# Mutating a nanobody against a Virgibacillus ester cyclase

The target is an ester cyclase from Virgibacillus: MIQKHEKLYDNWMAIWNGDFRKIPDMIHKDFVGHWPDHDVEGIFGLEEAVKMGRAYFYDIRFEPVIPPICDGNRLSGYWKMTAHYLGNMEDAKADKGTPVIFKGMDILVFEDGKCMEYYVISDTMSLMKQLQIG

The starting nanobody, numbered sequentially like the target, is: QVQLQESGGGLVQAGGSLRLSCAASGSPFSRPMYGWYRQAPGKQRELVAVINGGDTTYADSVKGRFTISRDNAKNTVYLQMDSLRPEDTAVYYCNAFTISDFFALYWGQGTQVTVSS

Here is the predicted structure of the unmutated complex.
């Protein structure tokens, strides 16, 4: 149902917003996440990737930009993160407190009611520019 | 893309010391945050230490015994393990996280540390 897949995507956003209690109910133990040039494996790998990504920012808010779409066992969204920079990247020249907007699109593939496989592309170049990296 | 290779594991007596190395290769656009993790048989992988710039963080079970450090010129991260105990027996993994590689989290292959009584 349309409302069911929107709730699932909100739960996915909740994980990225730091509510790791959603992981056991939503994420398959054999999860594989496909970032553009590397994979994130398992529930532990996913939780660590989220924690490390969050470690550079405060006031982090992930949310869908528009309602996600669903086709069969695939759920896809256009998300954004708004946050403020903590000032803790060695190569970044942006000041602590700099507001940032980070956007991407993803596909979650479900098996037996849990996300088994994940694909993401995001606008990392824009984020690096906002942080004045390079 | 970043490739990580751990080394320095082995068999050591309780109370002894061991230094693990994690050599990073590749050309990330920004300097990563590095971590050491370990996985004992039948247990979940757990955080041991993280280094980000000059800041270090340790798991409670290793504070005062383990020291994470890095040599930026060699692209190498170290874990100095002192006062080793049998419960430190595990496969030790390094990882690297970088925002410049699309929020990339890279893992090494692991190195076995065995601490005998």
């Amino acid at each position: 149902m349309i409302q069911k897949h929107e709730k699932l995507y909100d739960n996915w956003m909740a994980i990225w917003n730091g509510d790791f209690r959603k992981i056991p109910d939503m994420i398959h133990k054999d999860f594989v996440g496909h970032w553009p040039d590397h994979d994130v494996e398992g529930i532990f790998g996913l939780e660590e990737a989220v924690k490390m990504g969050r470690a550079y920012f405060y006031d982090i808010r992930f949310e869908p930009v528009i309602p996600p779409i669903c086709d069969g066992n695939r759920l896809s969204g256009y998300w954004k993160m708004t946050a403020h920079y903590l000032g803790n990247m060695e190569d970044a020249k942006a000041d602590k407190g700099t507001p940032v907007i980070f956007k991407g699109m993803d596909i979650l593939v479900f098996e037996d009611g849990k996300c088994m496989e994940y694909y993401v592309i995001s606008d990392t170049m824009s984020l690096m520019k906002q942080l004045q990296i390079g | 893309q970043v490739q990580l290779q751990e080394s320095g594991g082995g068999l050591v007596q309780a109370g002894g010391s061991l230094r693990l190395s994690c050599a990073a290769s590749g050309s990330p656009f920004s300097r990563p945050m590095y971590g050491w993790y370990r996985q004992a048989p039948g247990k979940q992988r757990e955080l041991v230490a993280v280094i980000n710039g000059g800041d270090t963080t340790y798991a409670d079970s290793v504070k005062g015994r383990f020291t994470i450090s890095r040599d930026n010129a060699k692209n190498t991260v170290y874990l100095q393990m002192d006062s080793l105990r049998p419960e430190d027996t595990a496969v030790y993994y390094c990882n690297a996280f970088t925002i410049s590689d699309f929020f990339a989290l890279y893992w090494g292959q692991g190195t076995q540390v065995t601490v005998s009584s």

Every structure and outcome here comes from computational prediction, not from an assay.

## 1. S30R

If S30R is made, would you expect a stronger or weaker binder?

Neither; predicted binding is comparable to before. In CDR1, S30 rests against target D91, while arginine only grazes it and forms no salt bridge despite its opposite charge. New contacts from CDR3 bring no net benefit, and the starting design remains the running best.

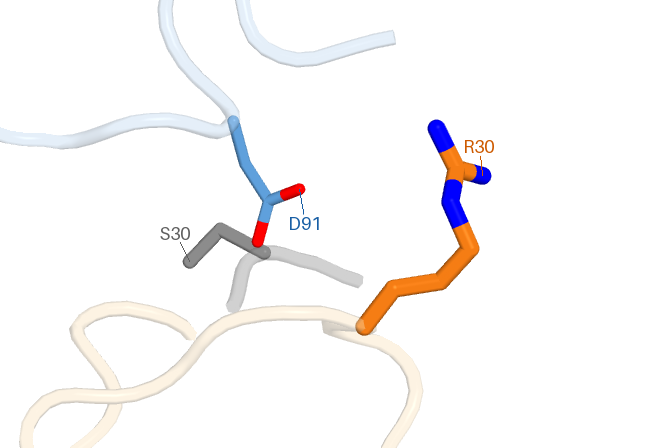
S30R beside target D91, with the old binder laid onto the new pose, the old side chain gray, the new one orange and the target's residues blue. The close-ups each come from a single predicted structure, whose polar contacts are dashed; the text follows the consensus of the predictions, so the two can differ.

## 2. M33F

Is the M33F variant predicted to bind the target worse?

Yes, far worse. M33 in CDR1 lies against target M52 and Y56, and with phenylalanine there the binder cannot be placed reliably. A rigid ring may not fit where flexible methionine does, so M33 stays.

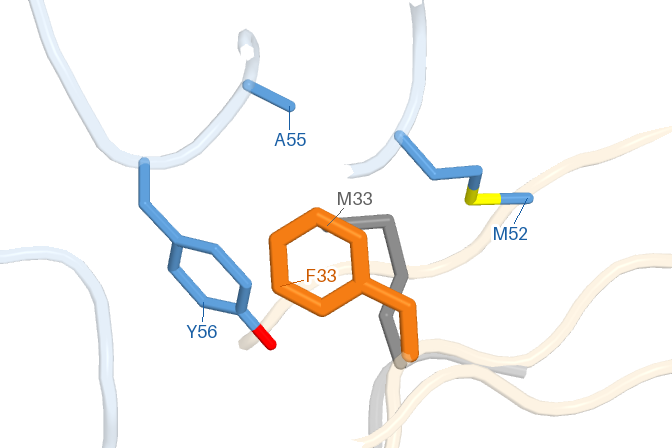
M33F with target M52, A55 and Y56.

## 3. F103Y

Should I prioritize F103Y when choosing which binders to make?

No, deprioritize it; predicted binding falls sharply. F103 in CDR3 meets a hydrophobic patch formed by target F102 and L127, whereas the tyrosine variant has no trustworthy pose. The added hydroxyl may be costly to bury there, and the mutation is dropped.

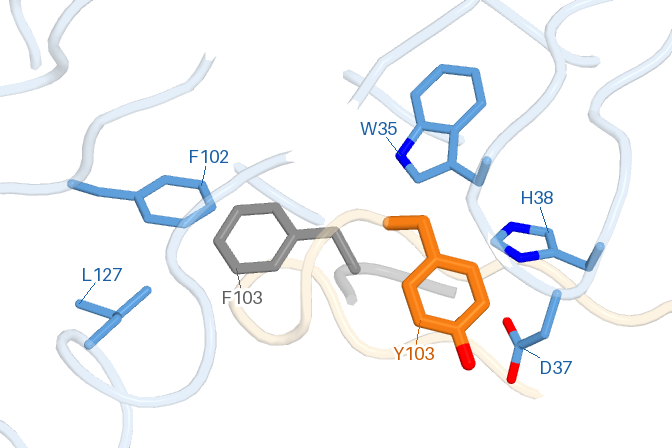
F103Y laid onto the earlier design's pose, with target W35, D37, H38, F102 and L127.

## 4. F97R

Does F97R impair modelled binding to the target?

Yes, it is impaired in the model. F97 in CDR3 covers target M52, G53 and Y56. Arginine keeps those contacts, touches target A49 and hydrogen bonds to the backbone of target E48 and A49. These additions apparently do not repay replacing an aromatic ring with a charge on a largely nonpolar surface. F97 stays.

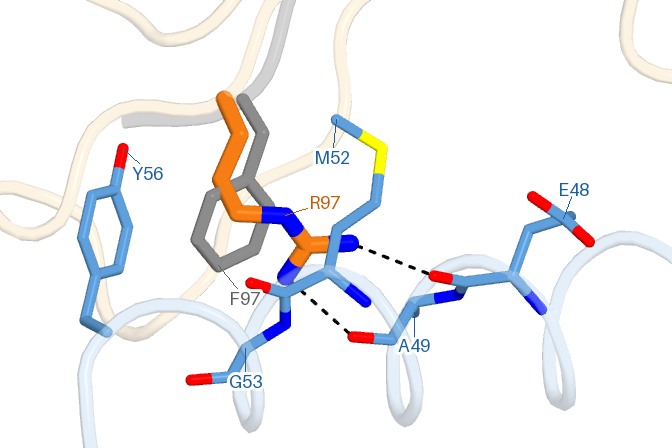
F97R with target E48, A49, M52, G53 and Y56.

## 5. F102N

I'm curious: does F102N leave the target bound more firmly than the running best does?

Yes, more firmly, by prediction. The binder's F102, in CDR3, contacts target P36 and T124 and makes a backbone hydrogen bond to target W35. Asparagine gives up that bond, stays against P36 and hydrogen bonds to target D37 and T124, suggesting that this spot suits a small polar group.

Nearby, the backbone hydrogen bond to target H38 passes from binder L105 to F103, binder Y106 leaves H38, and binder S100 meets target M128. F102N is carried forward.

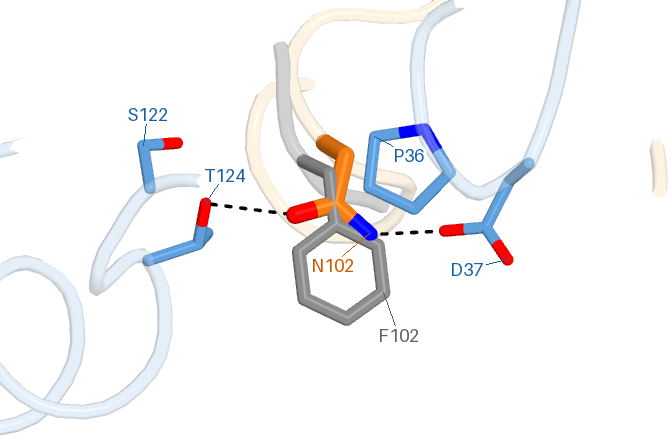
F102N with target P36, D37, S122 and T124.

## 6. N52H

What consequence does N52H have for binding?

Predicted binding becomes much weaker. N52 in CDR2 hydrogen bonds to the backbone of target N88, while histidine merely leans on that residue. Binder I99 also loses target F57. The bulkier ring probably cannot reproduce the amide's bonding geometry, and N52 is retained.

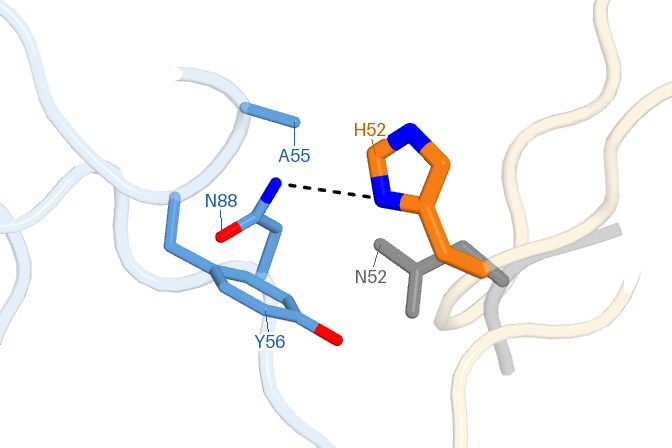
N52H with target A55, Y56 and N88.

## 7. S30R

If S30R is made alongside N102, would you call the result stronger or weaker?

Neither; computed binding is comparable. Serine's contact with target D91 gives way to glancing contacts with target D91, M128 and I133. Binder F29 loses target M128, I133 and G134, while binder N95 and W107 gain target M52 and E48, respectively. These shifts may offset each other, and the running best is unchanged.

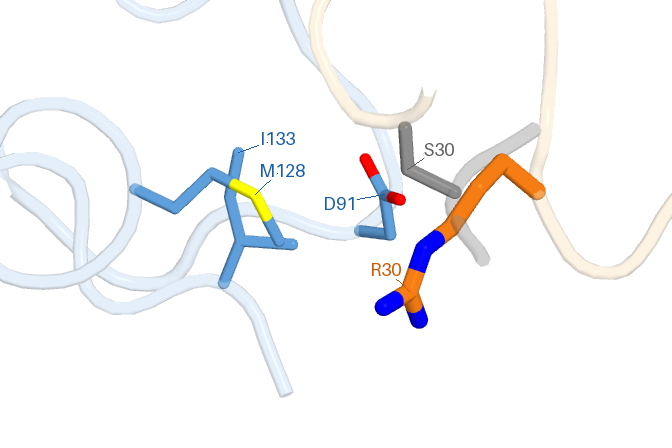
S30R with target D91, M128 and I133.

## 8. I99Y

Is the I99Y variant expected to bind worse?

No, about equally. I99 in CDR3 touches target Y56, F57 and M89. Tyrosine trades F57 for target M128 and I133 and hydrogen bonds to target D91. However, binder R31 loses its salt bridge to target E90, and binder F29 and S100 lose M128. The larger residue seems to gain at its neighbors' expense and is not kept.

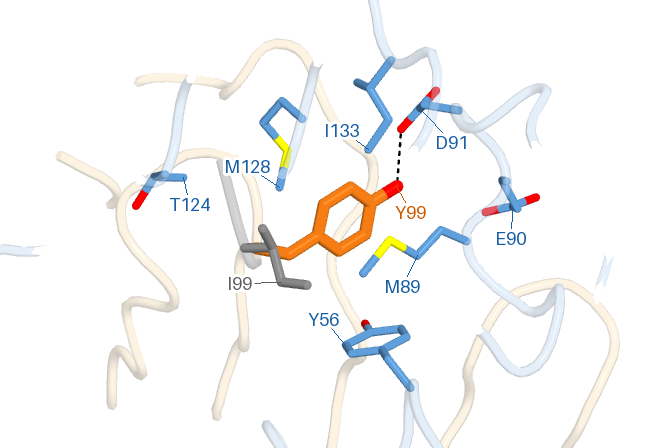
I99Y with target Y56, M89, E90, D91, T124, M128 and I133.

## 9. F103P

Does F103P deserve priority among binders to make?

No; predicted binding drops steeply. Binder F103 sits against target G53, F102 and L127, with a backbone hydrogen bond to target H38. The proline variant yields no dependable pose and is discarded. Proline removes much of the hydrophobic bulk and constrains the backbone, and either could be responsible.

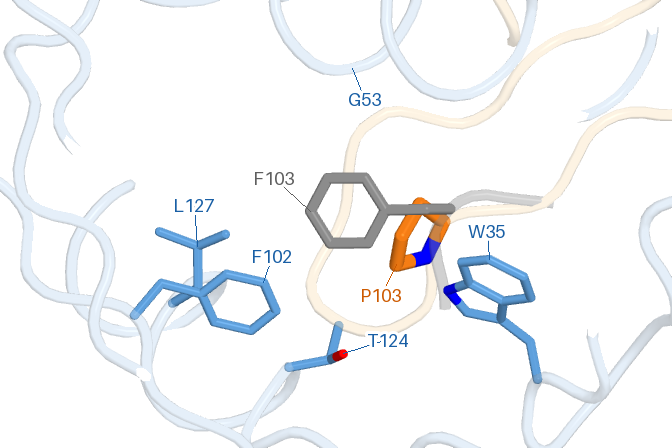
F103P laid onto the earlier design's pose, with target W35, G53, F102, T124 and L127.

## 10. F103M

Does F103M impair binding?

No; predicted binding is left intact. Of phenylalanine's contacts, methionine keeps only target F102, while binder L105 takes over the backbone hydrogen bond to target H38. Set beside tyrosine and proline, this suggests a need for a sizable nonpolar side chain, not necessarily a ring. The running best keeps F103.

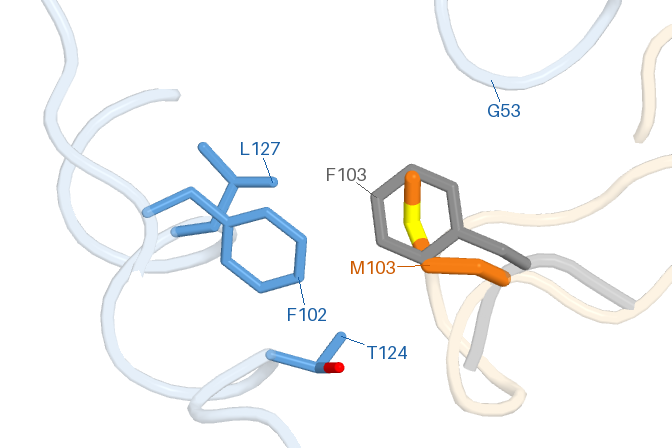
F103M with target G53, F102, T124 and L127.

## 11. N102V

I'd appreciate your insight: does N102V hold the target more firmly than the running best?

No, less firmly in the model. Valine touches target W35 and P36, but its side chain cannot make asparagine's hydrogen bonds to target D37 and T124. Other contacts shift too, yet both phenylalanine and valine trail asparagine, which points to those bonds as useful. N102 stays.

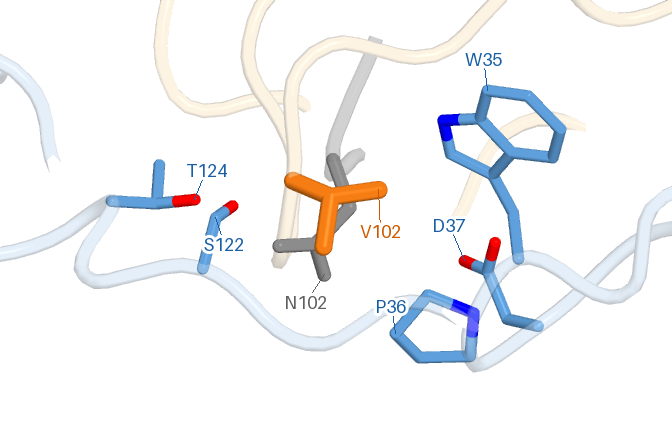
N102V with target W35, P36, D37, S122 and T124.

## 12. F97I

What does F97I do to binding?

Computed binding becomes far weaker. Isoleucine keeps target M52 but no longer reaches target G53 or Y56, and binder F103 loses its backbone hydrogen bond to target H38. Together with the arginine variant, this suggests that the position needs both reach and a nonpolar face. F97 is retained.

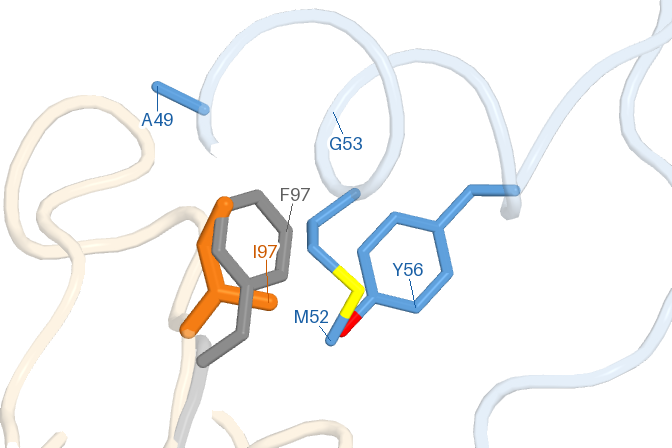
F97I with target A49, M52, G53 and Y56.

## 13. A104G

Would A104G give a stronger or weaker binder?

Stronger, as predicted. A104 in CDR3 presses on target H38, which glycine only brushes. Next door, binder L105 regains its backbone hydrogen bond to H38, and binder N95 meets target M52. Removing the methyl group may let the loop settle better, even though binder D101 approaches the like-charged target D37. A104G joins F102N in the running best.

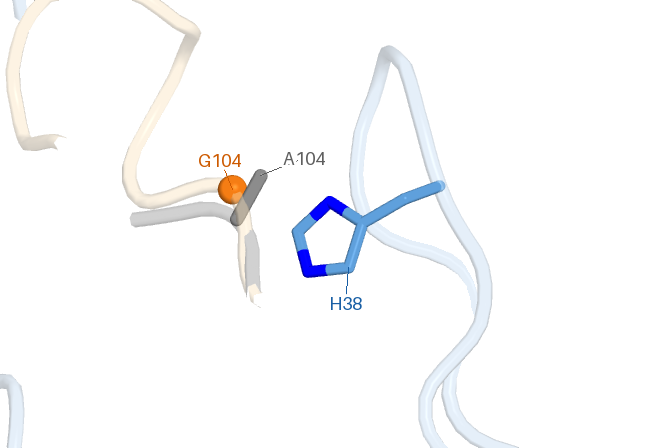
A104G beside target H38.

## 14. S30R

With G104 in place, is the S30R variant going to bind worse?

No, it is predicted to bind about equally. Serine touches target D91, whereas arginine finds no lasting partner. That contact seems to matter little, and the added charge again brings no benefit. The mutation is not kept.

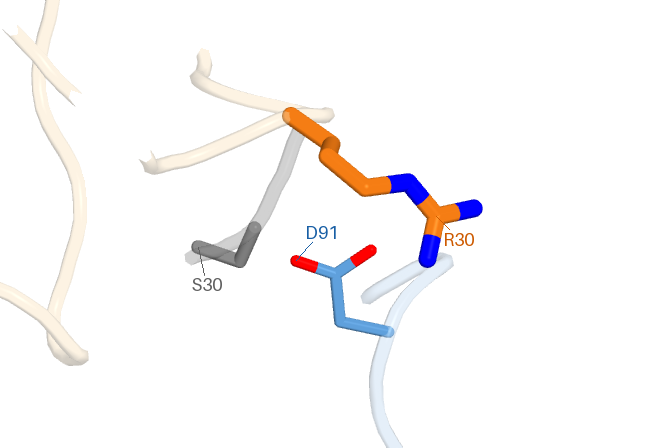
S30R beside target D91.

## 15. S30V

Should I prioritize S30V?

Yes, prioritize it; predicted binding rises. Where serine meets target D91, valine nestles against the hydrophobic target residues M89 and I133. Binder R31 gains a salt bridge to D91, binder F29 regains target G134, and binder I99 trades target Y56 and F57 for L127. A compact nonpolar group probably suits this patch and helps seat CDR1. S30V is carried forward.

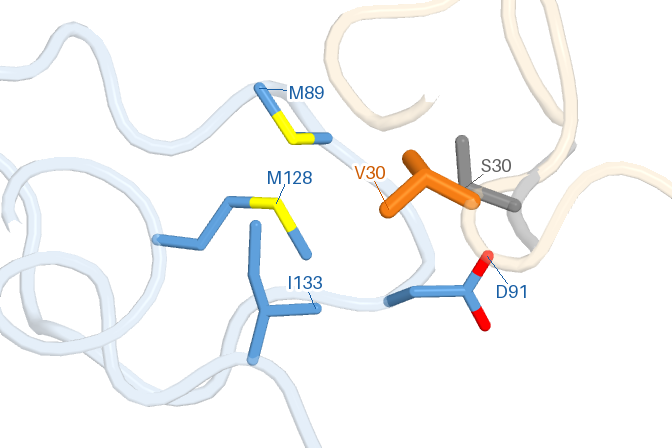
S30V with target M89, D91, M128 and I133.

## 16. G104F

Does G104F impair binding to the target?

Yes, predicted binding is impaired. Glycine hardly reaches target H38, while phenylalanine lies against both H38 and target D37. The added contacts do not explain the decline, although glycine's edge over alanine too suggests that the loop benefits from flexibility or minimal bulk. G104 stays.

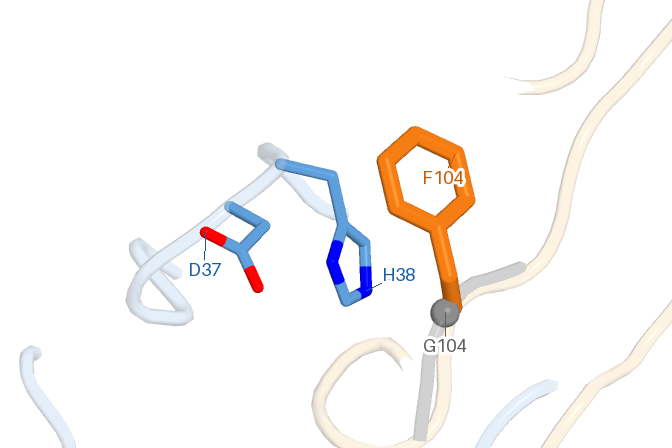
G104F with target D37 and H38.

## 17. D101S

I wonder, does D101S leave the target more firmly bound than the running best does?

No, just as firmly in the prediction. At this CDR3 position, aspartate and serine both only skim target D37 and H38. Any repulsion between the two aspartates therefore appears minor, and the running best keeps D101.

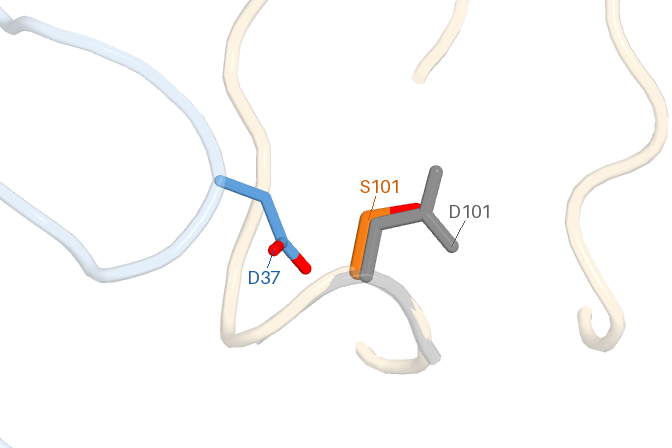
D101S beside target D37.

## 18. V30F

What consequence does V30F have for binding?

Modelled binding becomes weaker. Phenylalanine keeps target I133 but swaps target M89 for D91, and binder F29 loses target M128, I133 and G134. Crowding is plausible, but F29 loses the same contacts in one arginine variant without penalty, so the loss of valine's own fit may matter more. V30 stays.

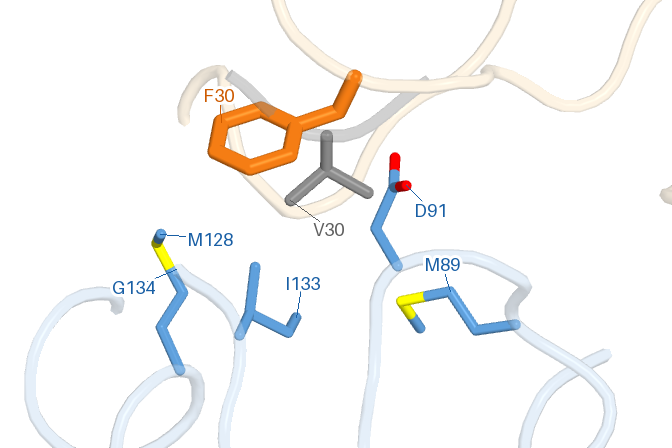
V30F with target M89, D91, M128, I133 and G134.

## Which design comes out best?

The best design carries S30V, F102N and A104G. It has a confidently modelled interface and is predicted to bind far better than the start.

Its sequence is: QVQLQESGGGLVQAGGSLRLSCAASGSPFVRPMYGWYRQAPGKQRELVAVINGGDTTYADSVKGRFTISRDNAKNTVYLQMDSLRPEDTAVYYCNAFTISDNFGLYWGQGTQVTVSS

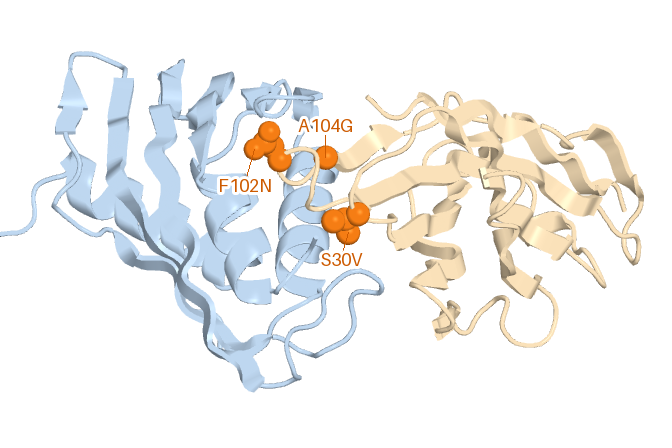
The whole final complex, with the target pale blue, the binder pale orange and side chains that differ from the start as orange spheres.

## What does this target want from a binder?

The predictions favor a hydrophobic center, with binder M33 and F97 against target M52 and Y56, and phenylalanine or methionine at binder position 103 against target F102. Around it they favor small amides that form hydrogen bonds: binder N52 to the backbone of target N88, and binder N102 to target D37 and T124. They also prefer compact valine at binder position 30, against target M89 and I133, and glycine at 104, beside target H38.

Binder R31 and R70 form salt bridges with the target's acidic loop at E90, and framework residues Y37, R45 and W107 surround target F44, though no variant tests these positions.

The predictions argue against rings at binder positions 33, 52 and 104, phenylalanine in place of V30, arginine or isoleucine at 97, hydrophobic residues at 102, and tyrosine or proline at 103. S30R, I99Y and D101S offer no predicted gain. Extra contacts alone are a poor guide, since the predictions tend to favor side chains whose size and polarity match their patch of the target.